The binder covers a largely helical surface of its target, a DUF4149 domain-containing protein. A leucine-rich stretch lies beside a patch of mixed hydrophobic and polar side chains, with arginines nearby.

Target sequence: MSPWLQAGLAGAVAATAWGLAEPLDQRLFRFPYSDIAILGMFVTRGPHWRAYGWAMHIANGAVAGVVFWALFEWVGTNAFWFAIGFAMVEHLVTYPLTLLTDRLHPARGAPELPPMSRSGRAFAQATFRHLLFGIVLGLLVSI

Starting sequence of the 90-residue minibinder: SLPPPEEFVDYLFDMLDQSDPKSAIRGIFKAYADTLAYILGALAAGDFEIDDRFFDILVERYARLKEEDPDSALYKNFRGFLFVFDFLGN

Structure prediction before any mutation:
């Protein structure tokens, strides 16, 4: 199996871990924000939004894994810590884009999509999810 | 320094007004990169008013486009632009 396919699968598994952690971190941080809902509810408000959200989230994780591997090959450092750094940098760079989600998402204001851009709880949840993603990705590509 | 929000929104709409699918995809990703840079630049400068005005103008122009030209390439590409923000962030 090519390293690129391996990295993509590792990203898919890391995204799965992220999605499975959402109900737990929603209780832990007492905030209902769901990345699965962001993706799925962009496509439909119907009963299948969870399936669409999961599919797109896992696909996005696979893409992120491939991007990570490209950057890792260029930098050539410890893969585990680089994966965590990759996830944290991505998080910090893209978190201001929650301003667009809050203002322009077609399902904004749904219970699963409360305003996020100025919420310390939402930021903490997103930080936790990106940390989990980076740890899982880094463990899987280090084996 | 950052361009005024009105000028930047005009720029985004020009980039997204592409009938050719390859040009549309290229325009969407360039619009993504340039919008991210614009928002981060305003935050780095501490100019939160410019960001608020940018989003107000964008929301109004998008709503008008959706109402008046829902079958246009521009509207479809703008939907794609919005999706890319939510997709790549999650």
């Amino acid at each position: 199996m090519s390293p690129w396919l391996q990295a993509g699968l590792a990203g898919a598994v890391a995204a799965t871990a992220w999605g499975l952690a959402e109900p737990l971190d929603q209780r832990l941080f007492r905030f209902p924000y769901s990345d699965i809902a962001i993706l799925g509810m962009f496509v439909t408000r119907g009963p299948h939004w969870r399936a669409y959200g999961w599919a797109m989230h896992i696909a996005n994780g696979a893409v992120a894994g491939v991007v990570f591997w490209a950057l890792f090959e260029w930098v050539g450092t410890n893969a585990f810590w680089f994966a965590i750094g990759f996830a944290m940098v991505e998080h910090l760079v893209t978190y201001p884009l929650t301003l667009l989600t809050d203002r322009l998402h077609p399902a904004r204001g749904a219970p699963e999509l409360p305003p996020m851009s100025r919420s310390g709880r939402a930021f903490a949840q997103a930080t936790f999810r990106h940390l989990l993603f980076g740890i899982v990705l880094g463990l899987l590509v280090s084996i | 320094s950052l361009p005024p929000p009105e000028e930047f929104v005009d720029y985004l709409f020009d980039m997204l007004d592409q009938s050719d699918p390859k040009s549309a995809i290229r325009g969407i990703f360039k619009a993504y990169a340039d919008t991210l840079a614009y928002i981060l630049g305003a935050l780095a400068a501490g100019d939160f008013e410019i960001d608020d005005r940018f989003f107000d103008i964008l929301v109004e122009r998008y709503a008008r486009l959706k109402e008046e030209d829902p079958d246009s390439a521009l509207y479809k590409n703008f939907r794609g632009f919005l999706f890319v923000f939510d997709f790549l962030g999650n």

All structures and binding effects here are computed predictions, and experiments might show otherwise. Each variant alters the best design so far, initially the starting binder, and its changes are kept only where stated.

Carrying tyrosine 32 to phenylalanine and leucine 88 to tyrosine, the binder forms a weaker predicted interaction than the starting design. Originally, Tyr32 rests against target Leu97, and Leu88 grazes target Asn60 and Glu90. Neither replacement can be placed reliably, so contacts cannot explain the loss.

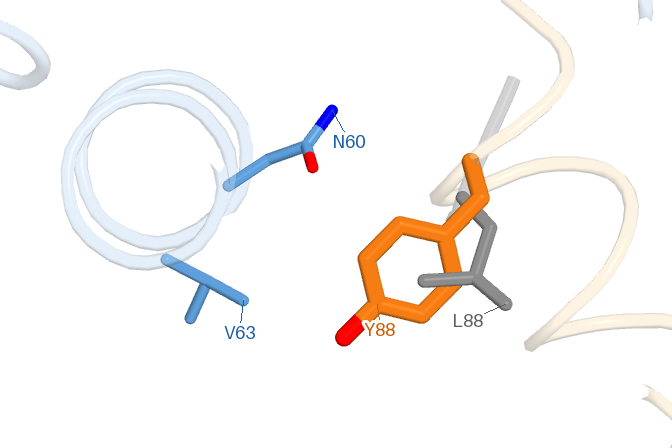
Leucine 88 to tyrosine, with the old side chain gray, the new one orange, and target Asn60 and Val63 blue. Throughout, dashed lines are the polar contacts of just the one model drawn; the text follows the consensus of the predictions, so the two can differ.

Following phenylalanine 85 to tyrosine, the target is predicted to be bound about as well as before. Both rings lie against target Leu97 and Leu100, and the added hydroxyl finds no new partner.

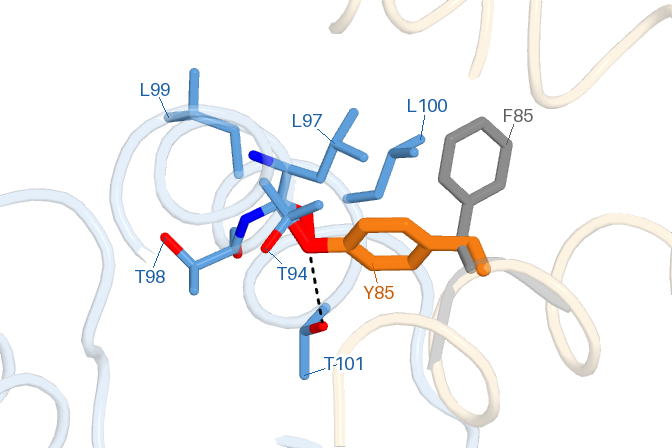
Phenylalanine 85 to tyrosine, near target Leu97, Leu100 and Thr101.

After leucine 58 to valine, modelled binding is essentially unaltered. The shorter side chain only brushes target Leu104, where leucine packs, and binder Asn90 loses contact with target Ile38. Both losses appear tolerable.

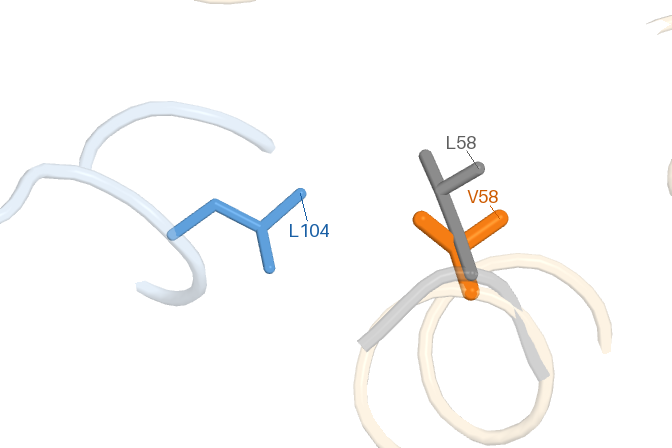
Leucine 58 to valine, beside target Leu104.

Leucine 88 to tyrosine alone does essentially nothing to predicted binding. The ring stays peripheral, skimming target Asn60, Glu90 and now Val63. This suggests that the earlier paired loss involves Phe32, alone or in combination.

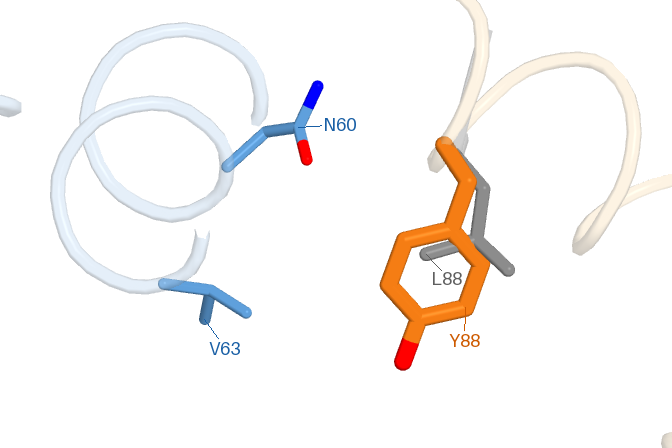
Leucine 88 to tyrosine, with target Asn60 and Val63.

Given phenylalanine 55 to leucine and alanine 63 to glutamate, the model expects greatly improved binding. Leu55 keeps the ring's contacts with target Leu99 and Leu100, while Glu63 forms a salt bridge to target Arg108 where alanine has no steady partner. The charge pair is a plausible cause, though neither change is tested alone. Both are carried forward.

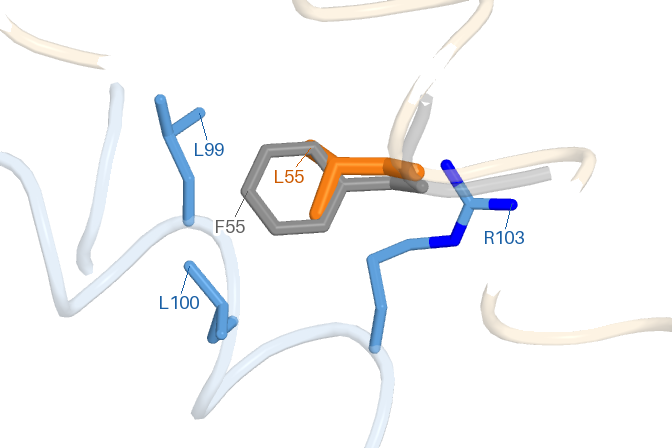
Phenylalanine 55 to leucine, with target Leu99, Leu100 and Arg103.

With leucine 82 to valine and phenylalanine 85 to tyrosine, binding is expected to decrease relative to the best design so far. Val82 still meets target Phe42 and Leu104. Tyr85 trades target Leu97 for Leu104 and hydrogen bonds to the backbone of target Leu100, against which it still packs. Tyrosine alone is tolerated in the starting design, so the smaller valine or the shifted ring in this combination may be responsible.

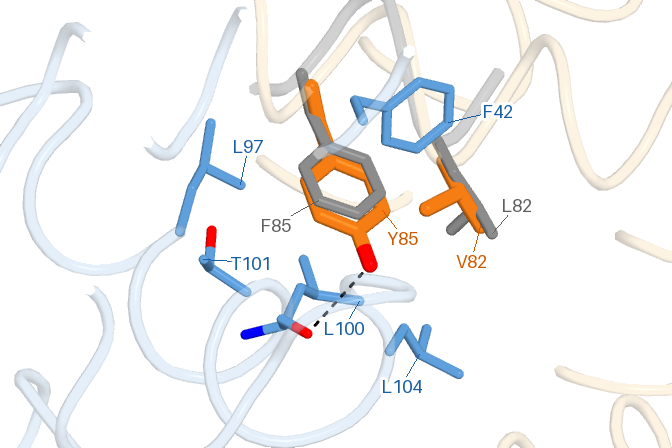
Leucine 82 to valine and phenylalanine 85 to tyrosine, among target Phe42, Leu97, Leu100 and Leu104.

Carrying valine 59 to glutamate, the binder roughly matches the best design so far in predicted strength. Glu59 retains packing against target Arg103 and Leu104 and adds a salt bridge to that arginine, while binder Thr35 reaches target Leu100. The cost of stripping water from the carboxylate may offset these gains.

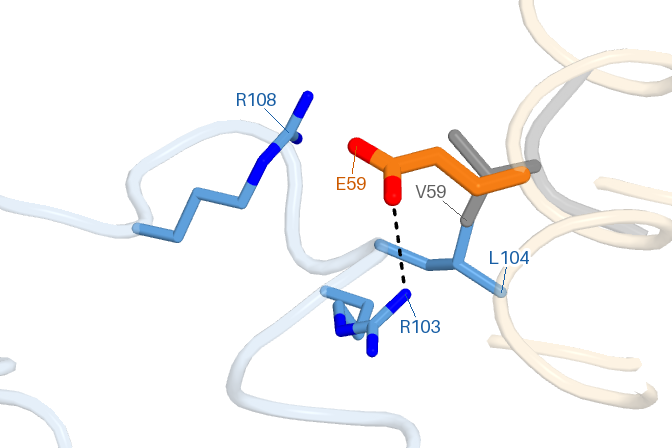
Valine 59 to glutamate, with target Arg103, Leu104 and Arg108.

Following leucine 88 to phenylalanine, the target is expected to be bound about equally well. Glancing contacts with target Asn60 and Glu90 extend to Thr94, but this ring, like tyrosine, apparently buries too little surface to matter.

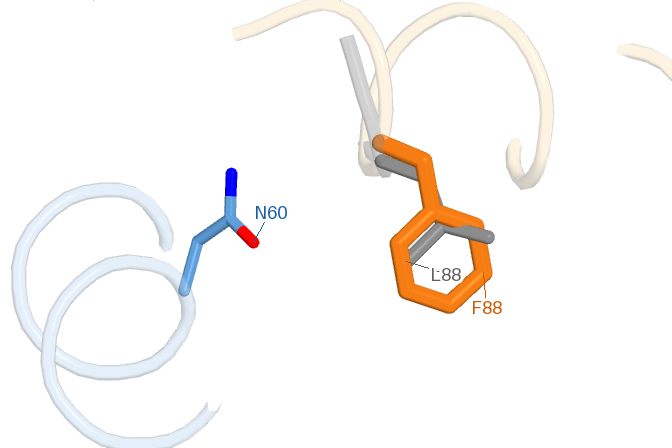
Leucine 88 to phenylalanine, near target Asn60.

After phenylalanine 87 to methionine, computed binding is about the same. Methionine gives up the ring's packing against target Leu39 and Met56 but keeps both packing and a backbone hydrogen bond with target Asn60. A new contact between binder Asp86 and target His105 may partly compensate.

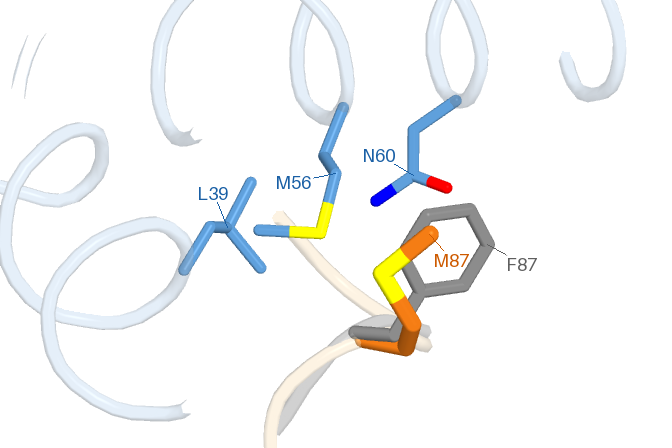
Phenylalanine 87 to methionine, with target Leu39, Met56 and Asn60.

The effect of tyrosine 32 to arginine is to reduce predicted binding. Tyrosine sits against target Leu97, whereas arginine only skims that leucine and target Thr94. A flexible, charged side chain probably covers this hydrophobic spot poorly, and new contacts from binder Thr35 and Phe81 to target Leu100 do not make up the difference.

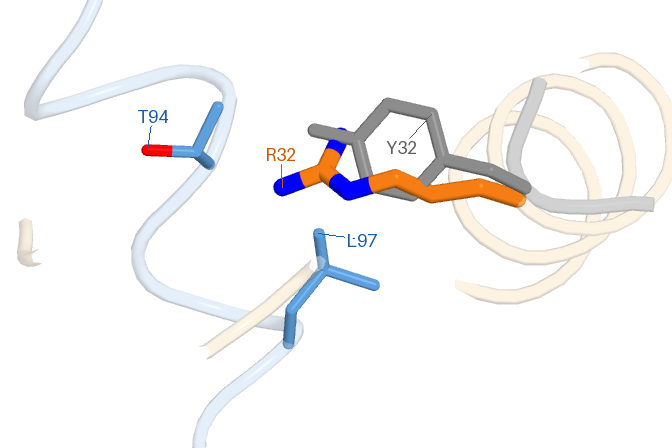
Tyrosine 32 to arginine, beside target Thr94 and Leu97.

Given phenylalanine 85 to isoleucine, the model expects much stronger binding. Isoleucine touches the same target residues, Leu97 and Leu100, and binder Thr35 and Phe81 now also meet the latter. The compact, branched side chain may let the helices settle more snugly around these leucines. This change is carried forward.

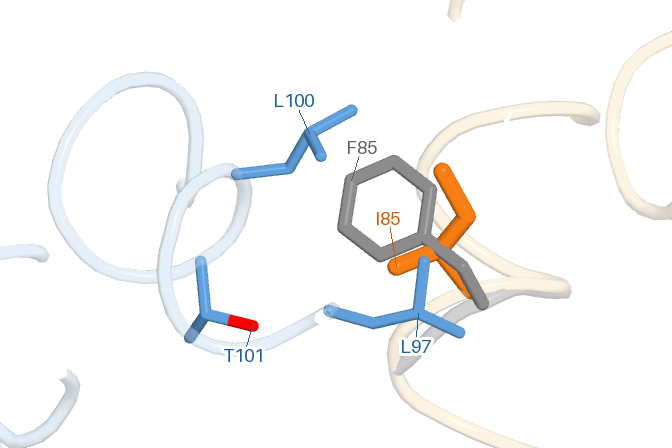
Phenylalanine 85 to isoleucine, with target Leu97, Leu100 and Thr101.

With leucine 36 to tyrosine, binding is expected to stay level with the best design so far. On the target, Tyr36 keeps Val93, exchanges Leu97 for Pro96 and hydrogen bonds to the backbone of Leu92. Binder Tyr32, Thr35 and Ile39 gain contacts while binder Leu43, Phe87 and Asn90 lose some, suggesting an even trade.

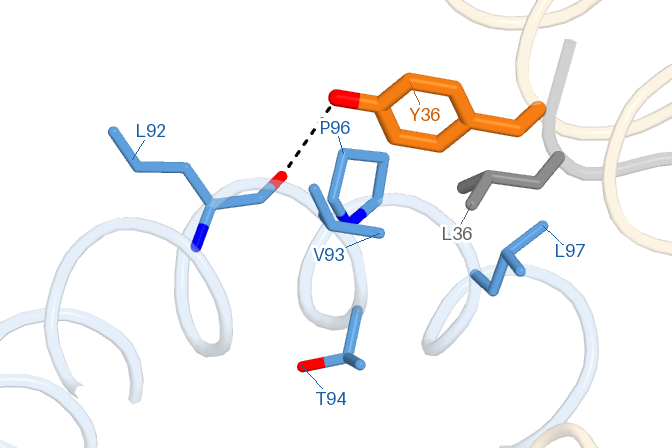
Leucine 36 to tyrosine, among target Leu92, Val93, Pro96 and Leu97.

Carrying isoleucine 85 to proline, the binder forms a weaker predicted interaction. Proline retains target Leu97, but target Leu100 loses its contacts with this position and with binder Thr35, Leu55 and Phe81. Lacking an amide hydrogen, proline probably distorts its helix and loosens the cluster.

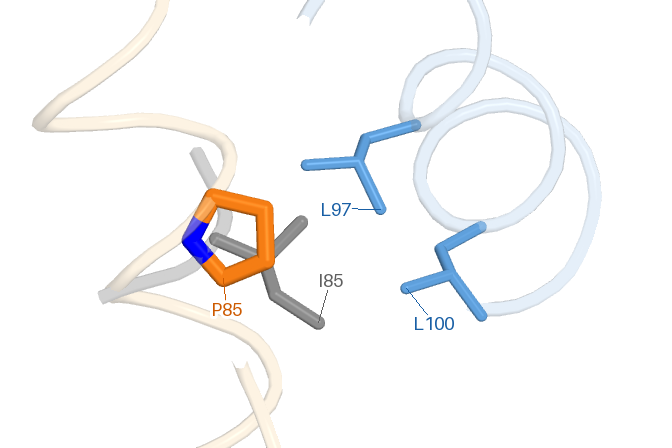
Isoleucine 85 to proline, beside target Leu97 and Leu100.

Following threonine 35 to tryptophan and asparagine 90 to phenylalanine, the target is predicted to be bound far less well. Trp35 spreads beyond target Leu100 onto Pro96 and Leu97. Phe90 swaps target Leu39 for Tyr33 and loses the backbone hydrogen bond with target His57. Binder Leu55 gains target Arg103, while binder Asp86 stops packing against target Thr101. The bulky rings may crowd the interface, but their effects cannot be separated.

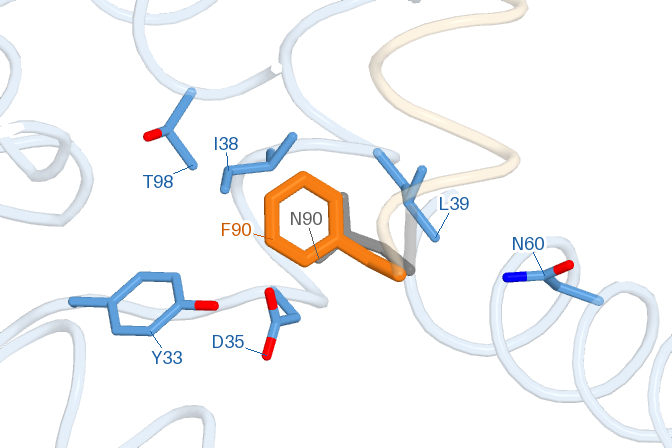
Asparagine 90 to phenylalanine, with target Tyr33, Asp35, Ile38 and Asn60.

After aspartate 86 to phenylalanine and asparagine 90 to valine, modelled binding is essentially unchanged. Phe86 forfeits the hydrogen bond to target Thr101 but adds packing against target His105, and Val90 loses target Ile38 and His57. Binder Arg79 gains a contact, while binder Phe81 and Phe87 give some up. Added hydrophobic burial may balance the lost polar bonds.

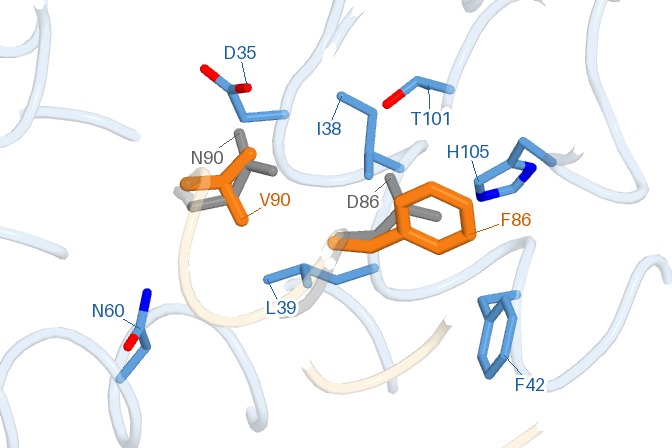
Aspartate 86 to phenylalanine and asparagine 90 to valine, among target Ile38, Phe42, Asn60, Thr101 and His105.

Changing aspartate 51 to leucine improves predicted binding. Either residue only grazes target Leu99, while binder Ile39 replaces Thr35 and Phe81 against target Leu100. The contacts do not clearly explain the gain, though removing a charge beside a hydrophobic patch may help. The change is kept.

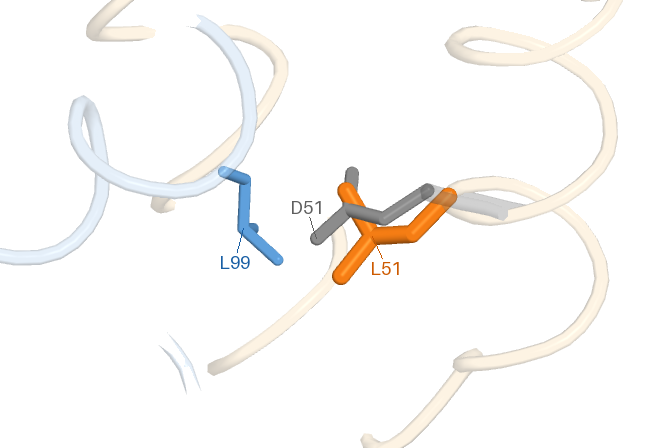
Aspartate 51 to leucine, near target Leu99.

The best design overall combines aspartate 51 to leucine, phenylalanine 55 to leucine, alanine 63 to glutamate and phenylalanine 85 to isoleucine. Its interface is modelled with confidence, and its predicted binding is far better than that of the start.

Final sequence: SLPPPEEFVDYLFDMLDQSDPKSAIRGIFKAYADTLAYILGALAAGDFEILDRFLDILVERYERLKEEDPDSALYKNFRGFLFVIDFLGN

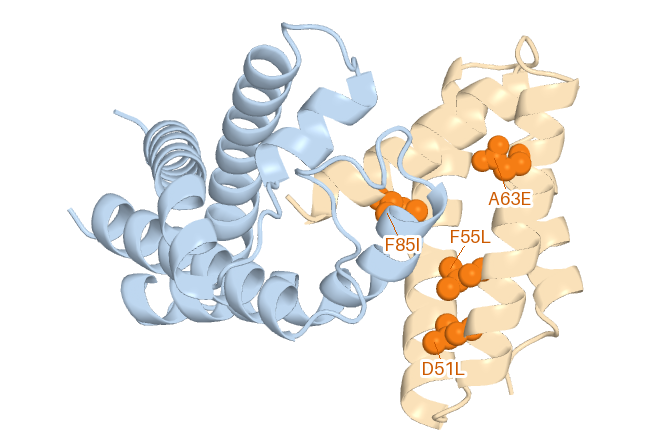
The final complex, with the target pale blue, the binder pale orange and the changed side chains as orange spheres.

Against this target, the predictions favor close hydrophobic cover of its Leu97, Leu99, Leu100 and Leu104. The binder supplies this through residues including Tyr32, Leu36, Ile39, Leu55, Leu82 and Ile85, with isoleucine preferred to an aromatic ring at 85 and leucine to aspartate at 51. Acidic binder residues Asp52, Asp56 and Glu63 pair with target Arg118, Arg103 and Arg108, respectively, although another acid at 59 adds little. Binder Phe83, Asp86, Phe87 and Asn90 cover the mixed patch around target Phe42 and Asn60 with packing and hydrogen bonds.

Binder positions 36, 58, 87 and 88 tolerate the single changes tried. The predictions argue against arginine at 32, proline at 85, and the pairings of Phe32 with Tyr88, Val82 with Tyr85 and, above all, Trp35 with Phe90.